User: The target is a response regulator from Roseburia, possibly just one domain: MCILIYEEDRKRRTMLERTIMQYERKKEFAIKVKSFDDAQEAFLHAQQNHIEAAFISMEDRYGHGFFLAKKLKKKNPHLNLIPMSMEPRFEKELMNMHISGYLAGLCTKGKILEELENLRY

The starting nanobody, numbered sequentially, is: QVQLVETGGGLVQPGGSLRLSCTASGFTFPIFFMTWYRQAPGKQRELVAVIFVGSGRTNYTDSVRGRFTISRDNTKNMVYLQMNSLKPEDTAVYYCNVDSDDSWGQGTQVTVSS

Backbone model:
Amino acid sequence: MCILIYEEDRKRRTMLERTIMQYERKKEFAIKVKSFDDAQEAFLHAQQNHIEAAFISMEDRYGHGFFLAKKLKKKNPHLNLIPMSMEPRFEKELMNMHISGYLAGLCTKGKILEELENLRY
Amino acid sequence: QVQLVETGGGLVQPGGSLRLSCTASGFTFPIFFMTWYRQAPGKQRELVAVIFVGSGRTNYTDSVRGRFTISRDNTKNMVYLQMNSLKPEDTAVYYCNVDSDDSWGQGTQVTVSS
Repeated sequence: MCILIYEEDRKRRTMLERTIMQYERKKEFAIKVKSFDDAQEAFLHAQQNHIEAAFISMEDRYGHGFFLAKKLKKKNPHLNLIPMSMEPRFEKELMNMHISGYLAGLCTKGKILEELENLRY
Repeated sequence: QVQLVETGGGLVQPGGSLRLSCTASGFTFPIFFMTWYRQAPGKQRELVAVIFVGSGRTNYTDSVRGRFTISRDNTKNMVYLQMNSLKPEDTAVYYCNVDSDDSWGQGTQVTVSS
């Protein structure tokens, strides 16, 4: 399983990476994680590599995360898309993309693990 | 409808230079990156260079690094490829692309021959 993370905040990005790696240790299958602080580089990576799930921050002030999610889902309608946001952003548009989950508010280890259990593969 | 028009190809001797141009239209904005690919006879199309629209950062495949320069017009959907120190192995049809779209132009032929 290959998971993409887009998150500009280094601390949140690191927590996501560590939580997913800890989750992998308890599973029978390998999980590979690639994380980005730049949405355009994340998108290029997803065009060159197979990605099953994407955790995408909606927190950037220019909306790059939202456009990344939209572009990824257009190219792969079966992608497990999990937007992440402290405050509500783009809710109507995100729901129309058939998202797989949503990390609302403070991103905790427990919330991340719950979304990982809900991935469709 | 996405449309891509490549120009500037031609026949040059080894060590020569060419500048390719690409006009792109019909894309859904915003655009994340613009790219050049090439396809030599009997080979698969390969990525040559990328320019990221937001940062302006560029990257290149190893065989052209230091010889080729990708650039764009900041006010237009135009991308360029300056090719210097051309070698016979650079012979290919060159294609531009935007955001890895499935649409392709006709390409422009570059032939490097002694």

Every structure and binding change here is a computed prediction rather than an observation.

The binder's Ser100, in CDR3, rests against target Gln47 and hydrogen-bonds through its backbone to Lys75. Would S100N hold the target more firmly?

Expert: No, less firmly, by prediction, and no reliable pose emerges. Asparagine may be too bulky here. The starting design remains the current lead.

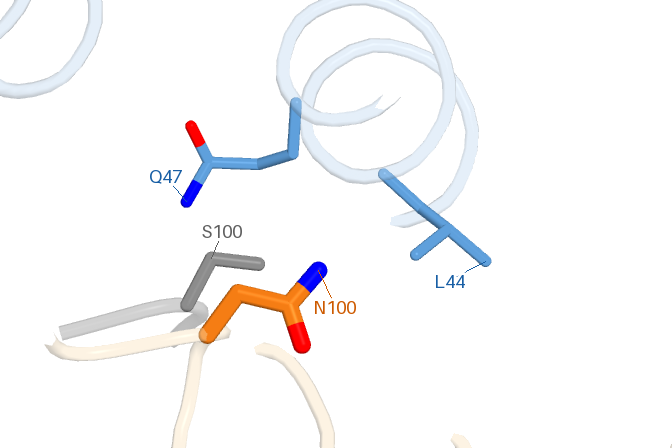
S100N near target Leu44 and Gln47, with the old side chain gray, the new one orange and target residues blue. The close-ups each come from a single predicted structure, whose polar contacts are dashed; the discussion ignores those that don't recur across predictions.

User: I'm thinking about F32N+S55Y. Binder Phe32, in CDR1, nestles among target Ala39, Gln40, Phe43, Phe67, Leu68 and Lys71; Ser55, in CDR2, grazes Gln40. Worth it?

Expert: Probably not; predicted binding falls sharply, and the pose is uncertain. Losing a ring from that largely hydrophobic pocket is the likely cause, though this step cannot separate the edits.

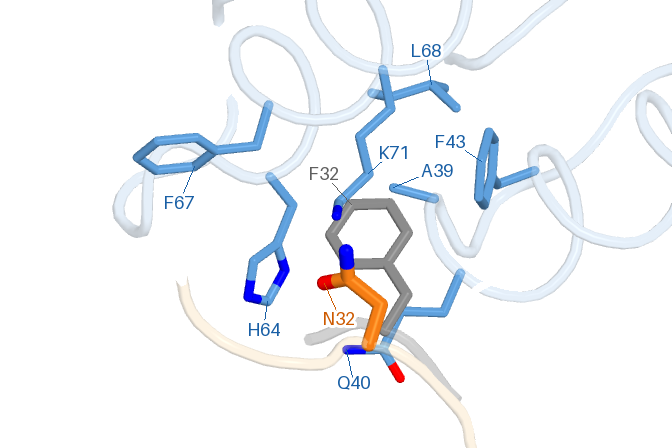
F32N overlaid on the earlier pose, near target Phe43, Phe67 and Leu68.

User: Binder Asp99, in CDR3, touches target Phe43 and forms a salt bridge with Lys71. Which binds more tightly, D99H or the current lead?

Expert: The current lead, by a wide predicted margin. The variant has no dependable pose, perhaps because histidine lacks the negative charge that pairs with lysine.

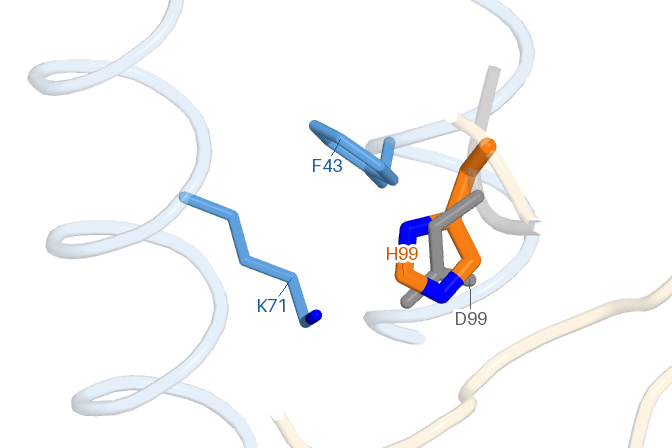
D99H overlaid on the earlier pose, near target Phe43 and Lys71.

User: Binder Gly54, in CDR2, makes a backbone hydrogen bond to target Gln40. Would G54F strengthen the hold?

Expert: Yes, a firmer hold is predicted. Phe54 keeps that bond and packs against target Gln40 and His64, while binder Phe32 gains a backbone bond to Gln40. The ring probably covers surface that glycine leaves bare. This becomes the current lead.

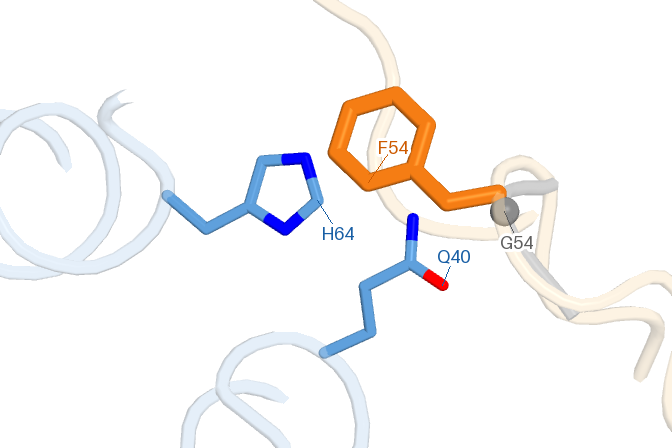
G54F beside target Gln40 and His64.

User: Binder Phe33, in CDR1, lies against target Phe43 and Leu44. Is F33D worth trying?

Expert: Probably not; binding is expected to drop steeply, with no trustworthy pose. A small, charged side chain is presumably a poor cover for this hydrophobic patch.

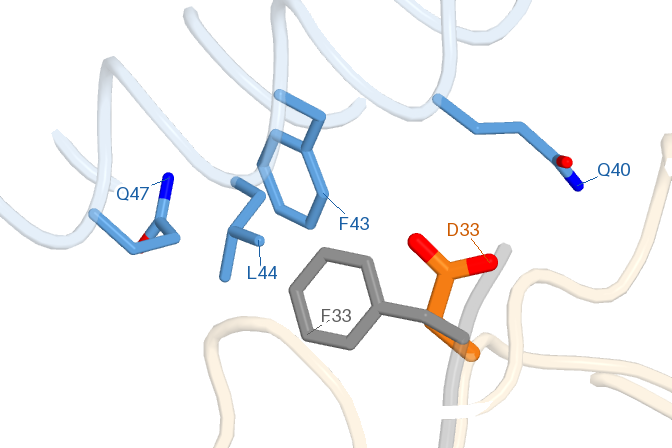
F33D overlaid on the earlier pose, near target Phe43 and Leu44.

User: Binder Pro30, in CDR1, contacts target Phe67, and its backbone hydrogen-bonds to Lys71. How does P30N compare with the current lead?

Expert: The current lead is predicted to bind far more tightly, and the variant's placement is uncertain. Proline may both stiffen the loop and offer Phe67 a nonpolar surface.

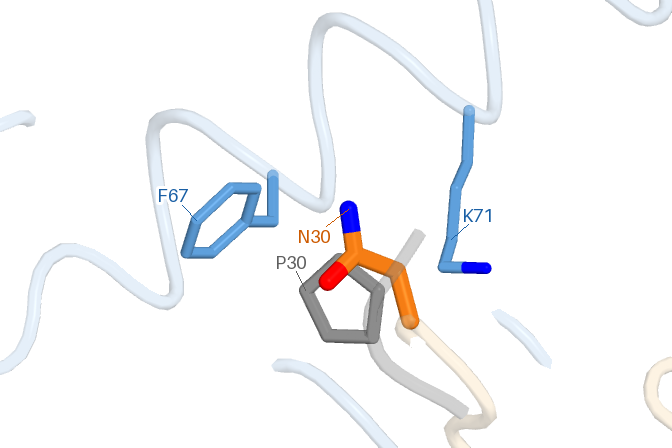
P30N near target Phe67 and Lys71.

User: Binder Phe32 fills its pocket, and Arg57, in CDR2, now forms salt bridges with target Asp38 and Glu41. Would F32R+R57A grip more firmly?

Expert: No, much less firmly in the prediction, with no settled pose. Putting a charge in the pocket and removing the bridging charge could each contribute.

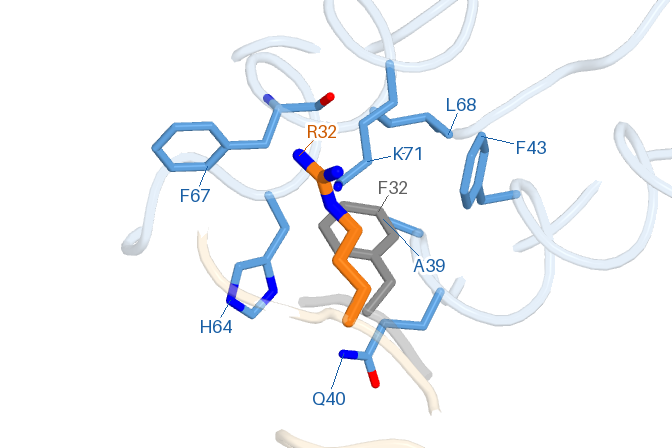
F32R overlaid on the earlier pose, near target Phe43, Phe67 and Lys71.

User: What about D99L, at the binder aspartate that meets target Phe43 and Lys71? Worth it?

Expert: Probably not; a large loss is predicted, and the pose is unclear. Leucine could suit Phe43, but like histidine it cannot form the salt bridge, which seems to matter more.

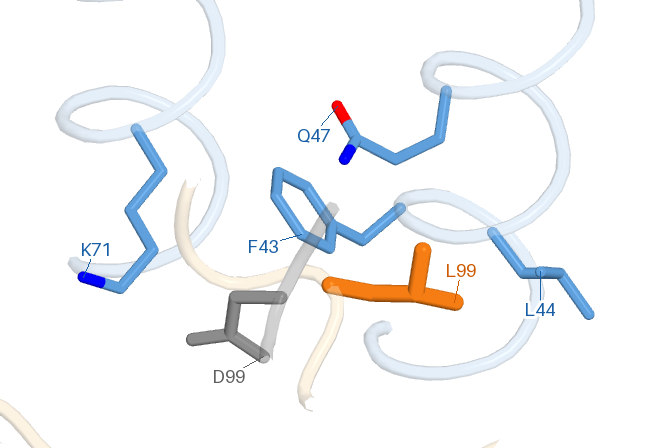
D99L near target Phe43 and Lys71.

User: Binder Val53, in CDR2, only brushes target Gln40, and Asp99 pairs with Lys71. Which binds more tightly, V53Y+D99M or the current lead?

Expert: The current lead, by far, in the prediction. The variant lacks a convincing pose. Losing the aspartate's charge again could account for that, so the tyrosine's effect is unknown.

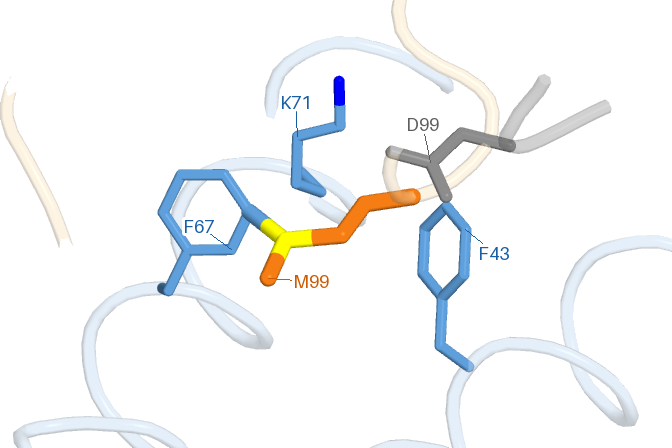
D99M near target Phe43, Phe67 and Lys71.

User: Binder Ser100 still meets target Gln47 and Lys75. Would S100T give a firmer hold?

Expert: No, a much weaker one is predicted. Thr100 hardly reaches Gln47, its backbone bond to Lys75 is gone, and binder Phe32 loses its bond to target Gln40. Even one extra methyl group may displace this loop.

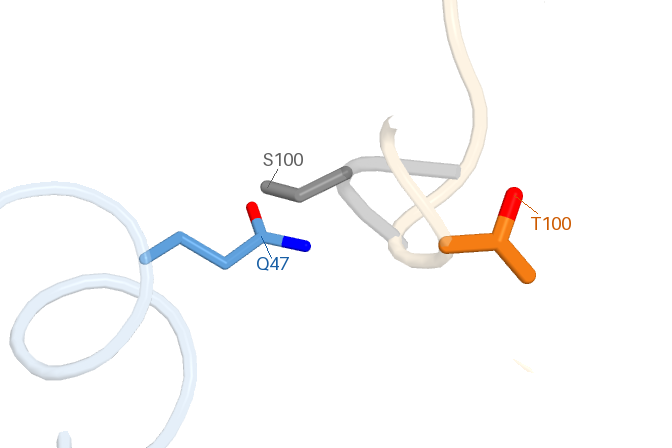
S100T beside target Gln47, with the old binder overlaid on the new pose.

User: I'm considering F33Y+R57K. Binder Phe33 covers target Phe43 and Leu44, and Arg57 pairs with Asp38 and Glu41. Worth it?

Expert: Probably, yes; a gain in binding is predicted. Tyr33 keeps both packing partners, while Lys57 bridges only to Glu41. Ring and charge are preserved, but the contacts don't explain the gain, and neither edit can be credited alone. Both enter the current lead.

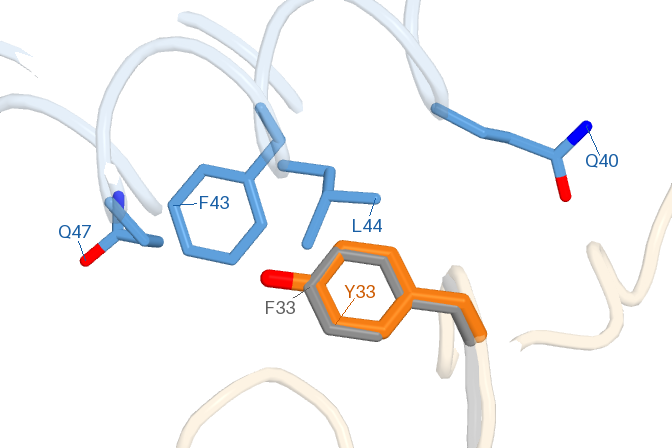
F33Y near target Gln40, Phe43, Leu44 and Gln47.

User: Binder Phe32 still sits among target Phe43, Phe67 and Leu68. Which binds more tightly, F32R alone or the current lead?

Expert: The current lead is expected to be far tighter, and the variant has no reliable pose. Arginine is damaging by itself, probably because its charge suits neither the hydrophobic pocket nor nearby target Lys71.

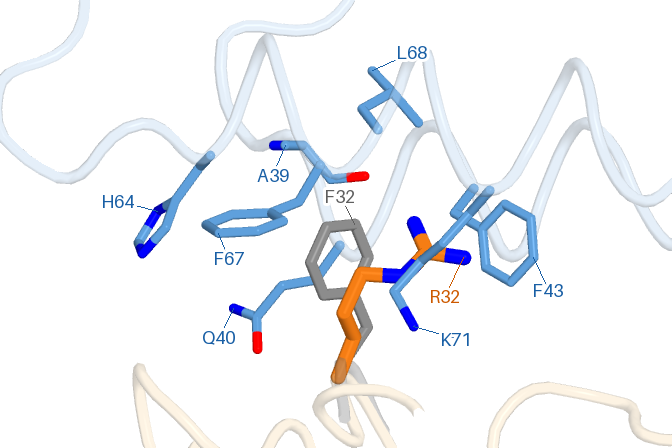
F32R overlaid on the earlier pose, near target Phe43, Leu68 and Lys71.

User: Binder Phe29, in CDR1, has no consistent contact with the target. Would F29D hold on more firmly?

Expert: Yes, more firmly, by prediction. Asp29 packs against target Phe67 and Lys70 and forms a salt bridge with Lys70, the likely source of the gain. Binder Phe54 trades packing on target Gln40 for Tyr62, and binder Asp99 leaves Phe43. This becomes the current lead.

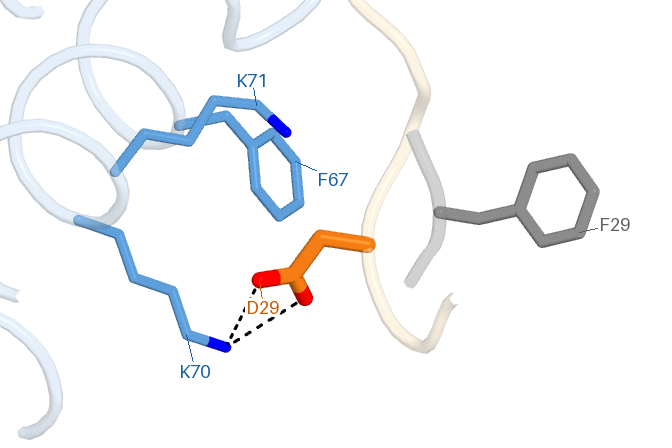
F29D near target Phe67, Lys70 and Lys71.

User: How about F32Y, at the binder ring enclosed by target Phe43, Phe67 and Leu68? Worth it?

Expert: Probably not; predicted binding falls sharply. Tyr32 keeps all the packing and adds hydrogen bonds to target Gln40 and the backbones of His64 and Leu68, though binder Asp29 loses touch with Phe67. These contacts hardly explain so large a loss; burying the hydroxyl may cost more than its bonds repay.

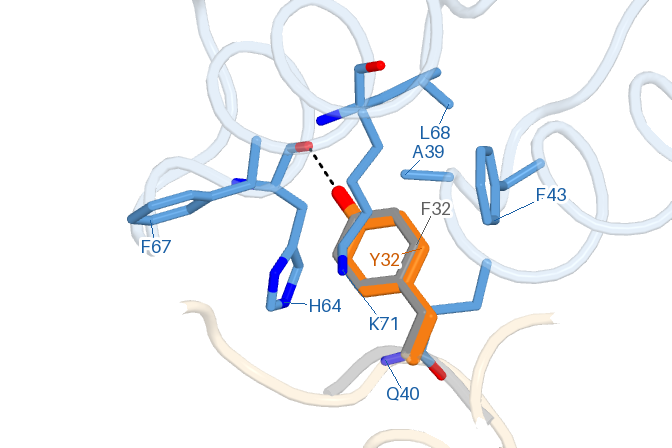
F32Y among target Gln40, His64, Phe67 and Leu68.

User: Binder Phe52, in CDR2, lies against target Gln40, Glu41 and Leu44, and Ser100 against Gln47. Which binds more tightly, F52Y+S100R or the current lead?

Expert: The current lead, by a large predicted margin; the variant's pose is unresolved. Arginine fits the pattern of larger residues faring poorly at binder position 100, so Tyr52 cannot be judged separately.

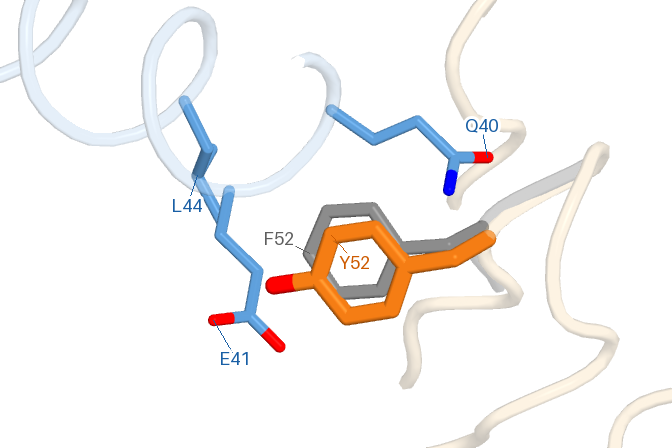
F52Y near target Gln40, Glu41 and Leu44.

User: Would F32S, replacing the binder ring in the pocket around target Phe43 and Phe67, give a firmer hold?

Expert: No, a far weaker one is predicted. Ser32 only touches target Gln40 and hydrogen-bonds to Lys71. Binder Asp99 regains target Phe43, while Asp29 loses Phe67. Serine probably leaves the pocket largely empty.

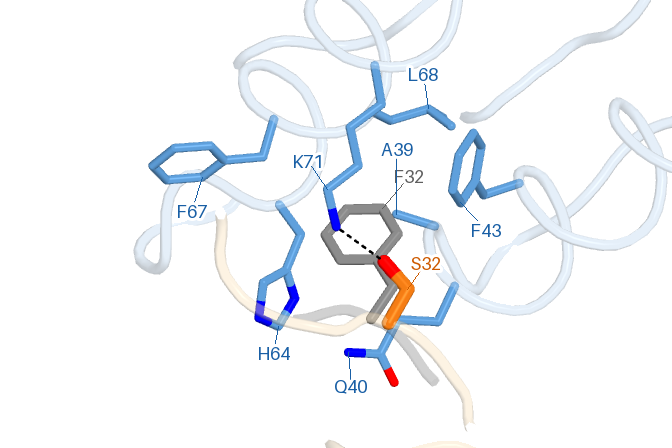
F32S near target Gln40, Phe43, Phe67 and Lys71.

User: Binder Tyr33 rests on target Phe43 and Leu44. Is Y33R worth it?

Expert: Probably not; a steep decline is predicted, without a dependable pose. Both charges fare badly here, suggesting that this patch prefers an uncharged ring.

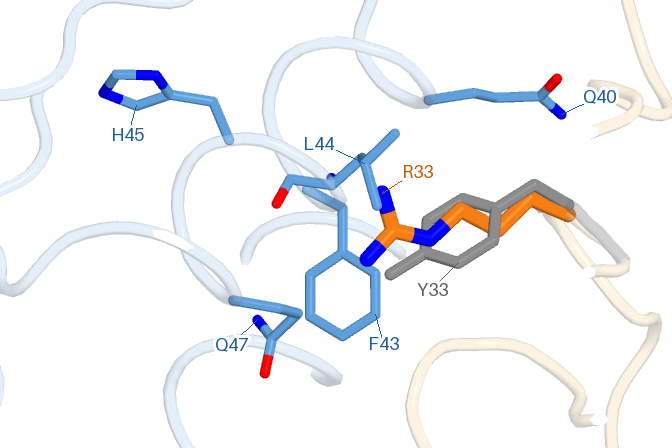
Y33R overlaid on the earlier pose, near target Phe43 and Leu44.

User: Binder Val50, in CDR2, touches target Leu44, and Ser100 meets Gln47 and Lys75. Which binds more tightly, V50Y+S100W or the current lead?

Expert: The current lead, by far, in the prediction. The variant cannot be placed reliably. Either large ring might crowd the interface, though only position 100 has separate evidence against added bulk.

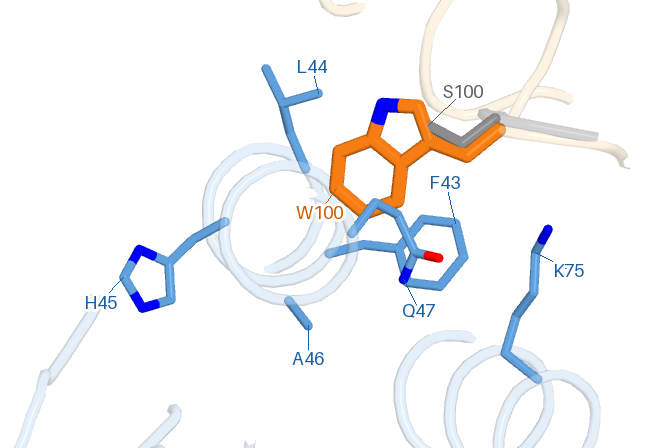
S100W overlaid on the earlier pose, near target Gln47 and Lys75.

User: Which design is best overall, and what does this target want?

Expert: The best carries F29D+F33Y+G54F+R57K: QVQLVETGGGLVQPGGSLRLSCTASGFTDPIFYMTWYRQAPGKQRELVAVIFVFSGKTNYTDSVRGRFTISRDNTKNMVYLQMNSLKPEDTAVYYCNVDSDDSWGQGTQVTVSS

It is predicted to bind far better than the start, with a confidently modelled interface.

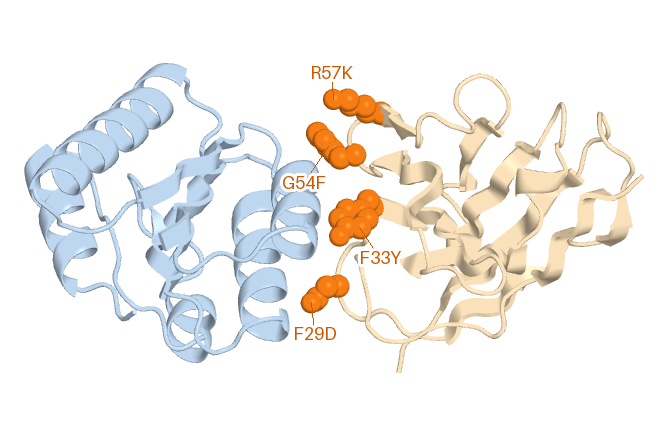
The final complex, target pale blue and binder pale orange, with changed side chains as orange spheres.

The predictions favor an aromatic core on the target's helices: binder Phe32 in the pocket lined by Phe43, Phe67 and Leu68, an uncharged ring at 33 over Phe43 and Leu44, and Phe54 against Tyr62 and His64. Binder Pro30 is best kept beside target Phe67. Binder Val50 and Phe52 also cover target Leu44, though neither is tested alone.

Around that core, they favor complementary charges: binder Asp29, Asp99 and the untested Asp102 facing target Lys70, Lys71 and Lys75 respectively, and a positive residue at 57 facing Glu41.

They disfavor polar replacements at binder position 32, even tyrosine, as well as a charge at 33, losing the charge at 99, and side chains larger than serine at 100.